# Mutating a minibinder against a bacterial ArsR-type protein

The starting design was a 72-residue helical minibinder that lay against a bacterial HTH ArsR-type domain-containing protein through its first two helices and the loop after them. All structures and binding effects described here were computed, not measured.

Target sequence: MELNEKLFKALANKTRLEILRWLKDPENEIHVPTCVPISEEIKDYGGVCVSDLVNQSGLAQSTVSSYLNLLVEADLLIAVRHGKWTFYRRNEVAIQKLGALIKEEL

Starting binder: GKEEEIKEALREENSKLFLKLSPENKKKARAKIAKLAEKHGNPDESPIHGNQLTLDELIEIRKEMLDAIEKQ

This is the structural model for those sequences.
Amino acid sequence: MELNEKLFKALANKTRLEILRWLKDPENEIHVPTCVPISEEIKDYGGVCVSDLVNQSGLAQSTVSSYLNLLVEADLLIAVRHGKWTFYRRNEVAIQKLGALIKEEL
Amino acid sequence: GKEEEIKEALREENSKLFLKLSPENKKKARAKIAKLAEKHGNPDESPIHGNQLTLDELIEIRKEMLDAIEKQ
């Protein structure tokens, strides 16, 4: 994790910031009706699926997938694959380091 | 509409029923939902969501979960 243009560009979007906030406490922040509870999805797969974030945000799947890729490339999210599906969670170590870097370098 | 509201209610009820399943029956339910979702689904979506399932498919899953809970 370094303070660079790529990182700040990844953060410079309202929905991408909301994704980070929702994934901080997804069981309480994500309000979509699913056949399997969000808590079980996180327990079993280590993250939240793209379709939960699509439904929560109301955006197109391609837009949400693009946003998630930007956040993963910036080291803010971790992508976990299970078969053909991908699940996302916050990179808490990197996000804590980001806060420390902002304090020390800016 | 009315049908979409019924589907949302069934997804929520299925979510509650899922929590009552044994670990083995949770595994079976996930596989069933995934198999049904493949008929409608995008490969990049989670099979556990149920958004793409028809009303009849949601009712089928509900019935199977209820039957499984009764036998546990």

Binder helix 1 followed the target loop from Pro33 to Pro37, while helix 2 formed salt bridges with target Glu40 and Asp44. The binder loop reached across target Glu41, Tyr45, Ser51 and Trp85.

## The binder loop and neighbouring helices

The first mutant was Ile33→Gly + Asp44→Phe. Binder Ile33, in helix 2, had grazed target Cys35 and Val36, and binder Asp44, in the loop, had grazed target Val50, Gln61 and Trp85. Compared with the start, the pair produced looser predicted binding and was dropped. No reliable pose emerged. Glycine may have destabilized the helix, or phenylalanine may have crowded the interface.

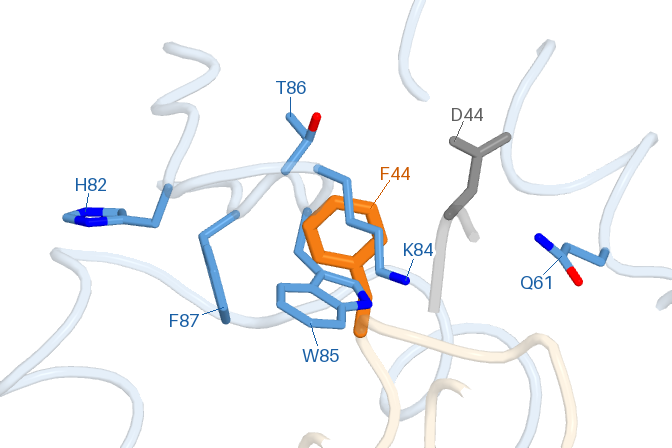
Binder Asp44→Phe laid onto the earlier pose, with the old side chain gray, the new one orange, and target residues including Gln61, Trp85 and Phe87 blue. Throughout, dashed lines are the polar contacts of just the one model drawn; the text goes by what most predictions agree on, which may be fewer bonds.

Arg30→His + Glu38→Asp altered helix 2. Binder Arg30 had formed salt bridges with target Glu40 and Asp44, while binder Glu38 had no lasting partner. The mutant was predicted to perform like the working design and was not kept. Binder His30 hydrogen-bonded to target Asp44 and Tyr45, and binder Asp38 made a salt bridge and backbone hydrogen bond with target Lys84. These gains may have offset the lost arginine bridges.

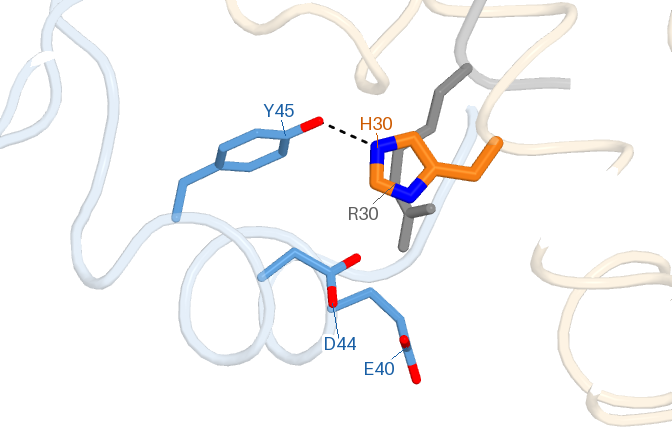
Binder Arg30→His beside target Glu40, Asp44 and Tyr45.

Next came Phe18→Tyr + Asp44→Asn. Binder Phe18, in helix 1, had rested on target Val36, Pro37 and Glu40, and binder Asp44 had made only glancing contacts. The predicted effect on affinity was beneficial, and both mutations were kept. Binder Tyr18 preserved the packing and added a hydrogen bond to target Glu40. Binder Asn44 settled against target Val50, hydrogen-bonded to target Gln61 and paired backbones with target Ser51. Either the added hydroxyl or the neutral amide could explain the gain.

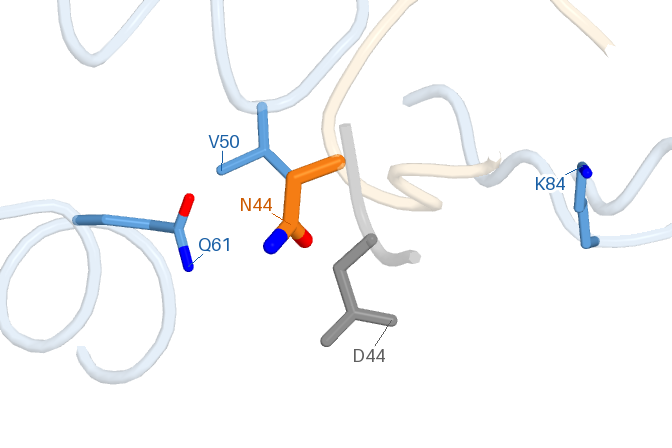
Binder Asp44→Asn with target Val50, Gln61 and Lys84.

Pro47→Glu replaced a binder loop residue that had nestled against target Tyr45, Trp85 and Phe87. Following this mutation, the modelled complex was less stable, so proline stayed. The glutamate only brushed target Trp85, and binder Tyr18 and Arg30 lost their polar bonds to target Glu40. A flexible, charged side chain probably suited this aromatic patch less than a rigid ring.

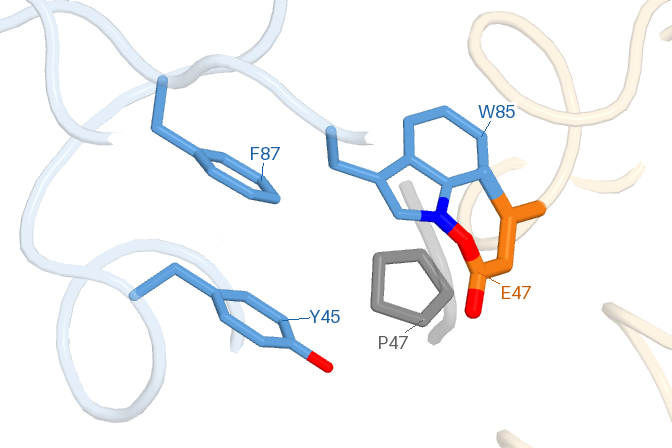
Binder Pro47→Glu facing target Tyr45, Trp85 and Phe87.

Glu45→Arg reversed the charge of a binder loop residue that had hydrogen-bonded to target Ser51. Relative to the working design, it produced much looser predicted binding and was discarded. The mutant could not be placed with confidence. Arginine's bulk and inability to accept the same hydrogen bond were plausible causes.

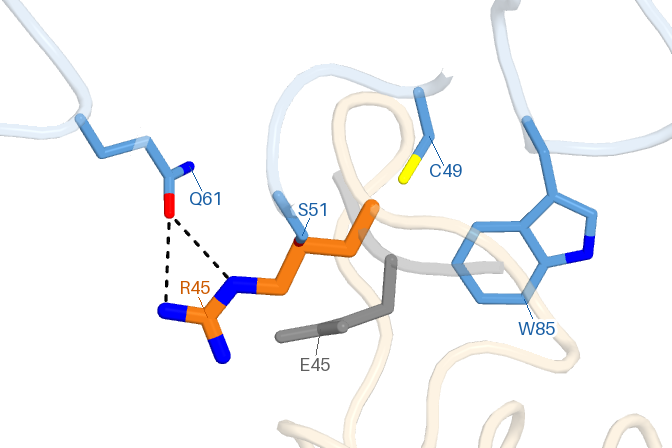
Binder Glu45→Arg near target Cys49, Ser51, Gln61 and Trp85.

In Asn14→Ile + Glu38→Asp, the binder's helix 1 asparagine had leaned on target Cys35, and its glutamate had skimmed target Lys84 and Trp85. The mutant was predicted to outperform the working design and replaced it. Binder Ile14 still met target Cys35, now with a nonpolar surface. Binder Asp38 gained a salt bridge and backbone hydrogen bond to target Lys84 and lay against target Trp85. Both changes looked chemically favorable, but their contributions were not separated.

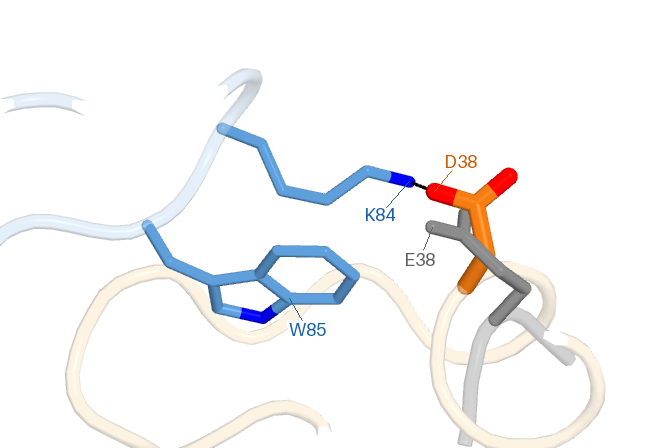
Binder Glu38→Asp beside target Lys84 and Trp85.

## The target's aromatic patch and Glu40

Pro47→Ala + Leu58→Ile changed the binder proline on the aromatic patch and a helix 3 leucine that had grazed target Cys35. The computed effect on affinity was strongly detrimental, and neither was kept. Binder Ala47 reached only target Trp85, and binder Ile58 had no steady contact. Lost aromatic packing and a looser loop were likely contributors, though the helix 3 change could also have mattered.

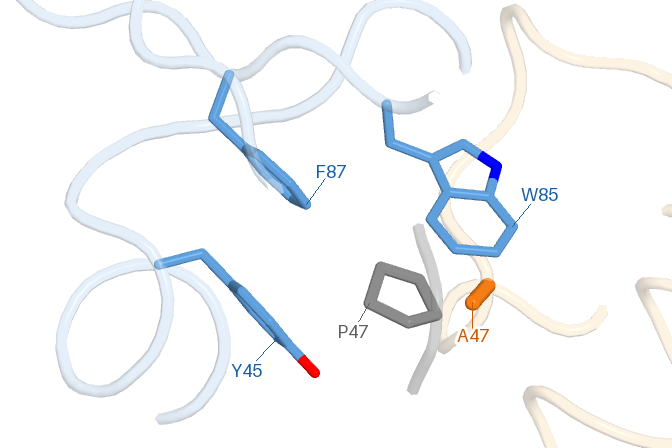
Binder Pro47→Ala with target Tyr45, Trp85 and Phe87.

Tyr18→Phe + Asn51→Lys removed the binder hydroxyl bonded to target Glu40 and replaced a loop asparagine lightly touching target Pro33, Ser51 and Asn55. Afterwards the modelled complex was far less stable, and the pair was dropped. Binder Phe18 kept the ring's packing, and binder Lys51 hydrogen-bonded to target Asn55, but binder Asp38 lost its backbone bond to target Lys84. The cost may have combined the missing hydroxyl with a wider shift in pose.

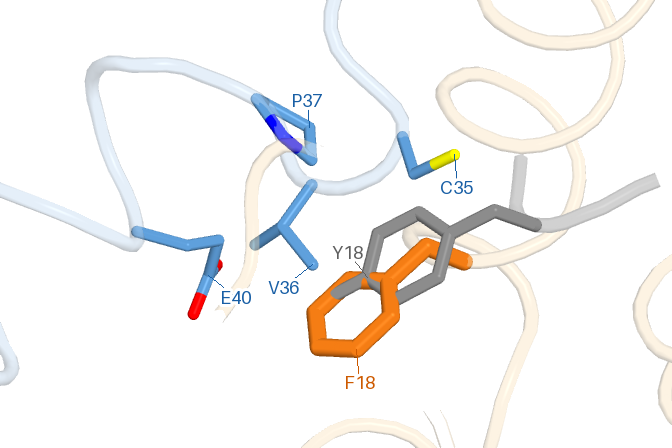
Binder Tyr18→Phe against target Cys35, Val36, Pro37 and Glu40.

Tyr18→Phe + Asp38→Glu restored two starting residues where the binder had engaged target Glu40 and Lys84, respectively. This produced looser predicted binding than the working design, which stood. Binder Phe18 again lacked the hydrogen bond, and binder Glu38 kept only the salt bridge to target Lys84. Ring packing and charge pairing apparently did not supply everything that tyrosine and the shorter acid had provided together.

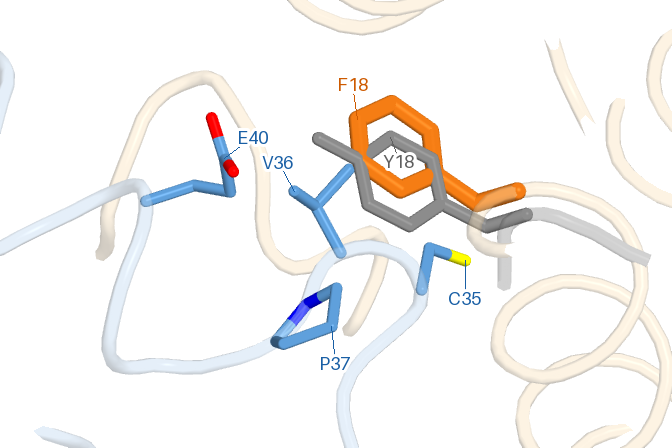
Binder Tyr18→Phe near target Val36, Pro37 and Glu40.

Tyr18→His + Ile33→Met changed the same binder tyrosine and a helix 2 residue just within reach of target Val36. The mutant was predicted to underperform the working design and was set aside. Binder His18 and Met33 both rested on target Val36, but the histidine missed target Pro37 and Glu40. Its smaller ring probably could not span that surface, although methionine's share was unresolved.

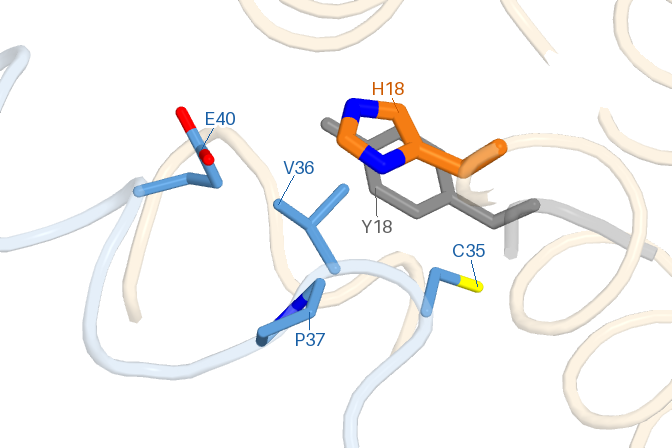
Binder Tyr18→His with target Cys35, Val36, Pro37 and Glu40.

Ile14→Leu + Pro47→Ile exchanged the binder's nonpolar residues on target Cys35 and the aromatic patch. Following these mutations, the complex was predicted to be much less stable, and neither was retained. Both new side chains kept their predecessors' partners, so local contacts did not explain the result. As in the other proline mutants, binder Tyr18 and Arg30 lost their polar bonds to target Glu40, suggesting that proline's backbone constraint helped position the binder.

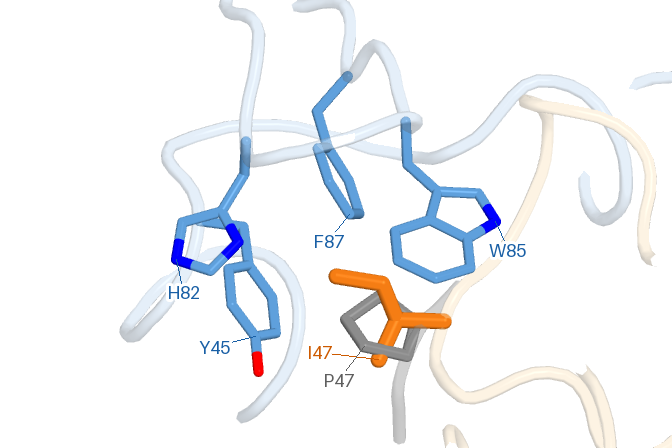
Binder Pro47→Ile among target Tyr45, His82, Trp85 and Phe87.

## Around target Cys35 and Ser51

His49→Ser shortened a binder loop residue that had hydrogen-bonded to target Glu41 and Asp52. Essentially no effect on affinity was predicted, and histidine stayed. Serine lost those bonds but kept the contact with target Thr34 and the backbone pairing with target Cys35. The backbone may have mattered more here than side-chain bonds, which compete with water.

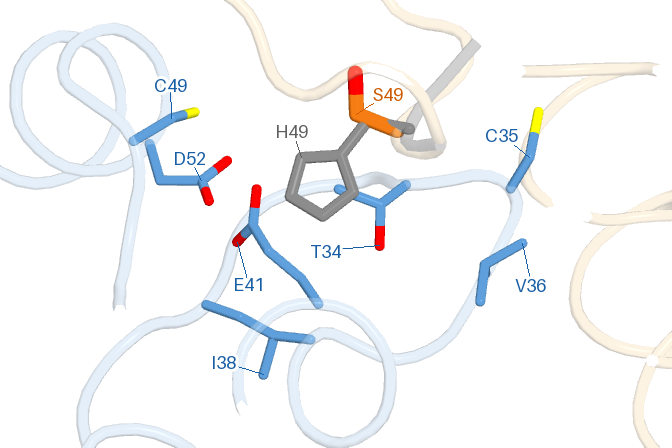
Binder His49→Ser with target Thr34, Cys35, Glu41 and Asp52.

Glu45→Lys put a positive charge where the binder had hydrogen-bonded to target Ser51. The resulting complex was computed to be less stable, so glutamate remained. Lysine touched the serine without bonding to it, and binder Asn44 lost its hydrogen bond to target Gln61. As with arginine, the position seemed to prefer a hydrogen-bond acceptor.

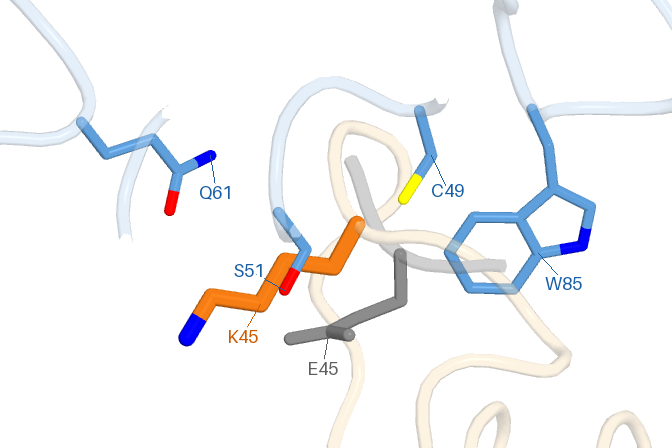
Binder Glu45→Lys near target Cys49, Ser51, Gln61 and Trp85.

Ser15→Tyr enlarged a binder helix 1 residue that had contacted only target Cys35. Compared with the working design, it produced tighter predicted binding and was carried forward. The tyrosine lay across target Cys35, Val36 and Pro37. Covering more of this nonpolar loop probably outweighed the contact lost between binder Ile48 and target Val36.

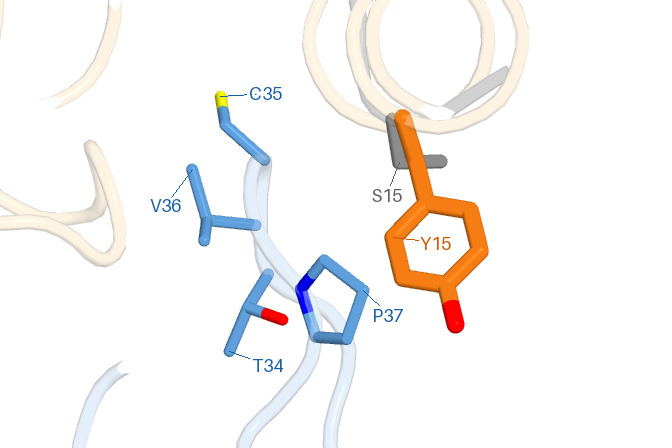
Binder Ser15→Tyr along target Thr34, Cys35, Val36 and Pro37.

Glu45→Lys was then assessed with binder Tyr15 in place, again removing the glutamate bonded to target Ser51. The mutant was predicted to underperform the working design and was not adopted. Binder Lys45 made a backbone hydrogen bond to target Trp85, but binder Asn44 and Ser46 lost their packing against target Val50 and Cys49. The substitution appeared to unsettle neighbouring loop residues.

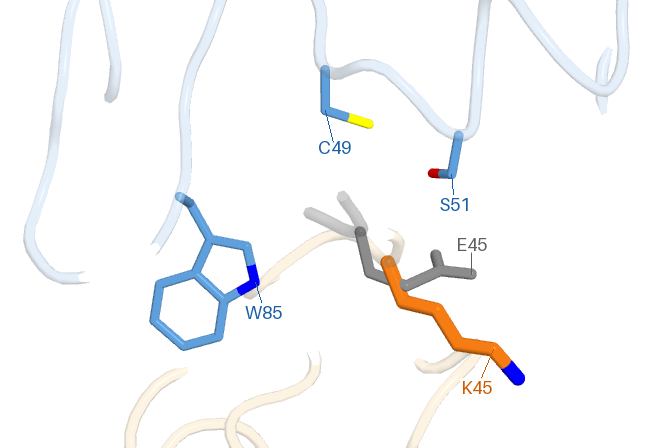
Binder Glu45→Lys beside target Cys49, Ser51 and Trp85.

Tyr15→Asn + Ile48→His replaced the binder ring covering target Cys35 to Pro37 and a loop residue seated against target Glu40, Glu41 and Tyr45. The predicted effect on affinity was detrimental, and both were dropped. Binder Asn15 hydrogen-bonded to the backbone of target Thr34, while binder His48 bonded to target Asp44 and paired backbones with target Val36. The new bonds may not have repaid the lost nonpolar surface, though neither mutation was tested alone.

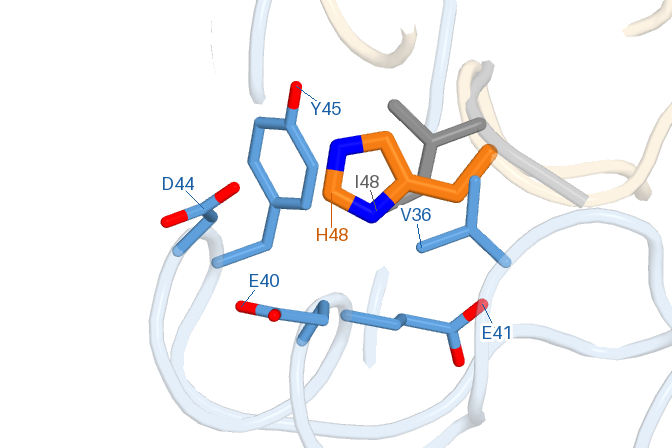
Binder Ile48→His among target Val36, Glu40, Glu41, Asp44 and Tyr45.

## The whole interface

The best design carried Asn14→Ile + Ser15→Tyr + Phe18→Tyr + Glu38→Asp + Asp44→Asn. It was predicted to bind far better than the start, with a confidently modelled interface.

Final binder: GKEEEIKEALREEIYKLYLKLSPENKKKARAKIAKLADKHGNPNESPIHGNQLTLDELIEIRKEMLDAIEKQ

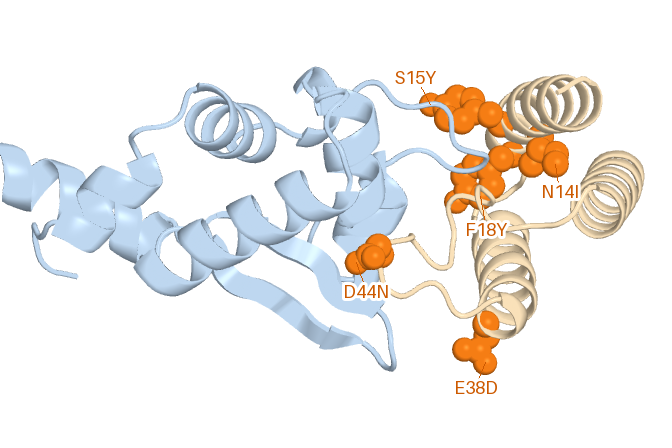
The final complex, with the target pale blue, the binder pale orange and side chains that differ from the start as orange spheres.

The predictions favored broad coverage of the target's Cys35 to Pro37 loop by binder helix 1. An aromatic ring at binder position 15 had the clearest support. Binder Ile14 and Tyr18, whose hydroxyl reached target Glu40, each arrived in a favorable pair, and every mutant that gave up Tyr18 fared worse, always alongside another change. Paired mutations likewise supported a short acid at binder position 38 for target Lys84 and a neutral amide at binder position 44 for target Gln61.

In the binder loop, the predictions favored glutamate at position 45 facing target Ser51 and proline at position 47 against target Tyr45, Trp85 and Phe87. Binder position 49 tolerated serine, with its backbone pairing intact. The models argued against a positive charge at binder position 45, against replacing the loop proline, and against trading the helix 1 tyrosines for smaller polar side chains.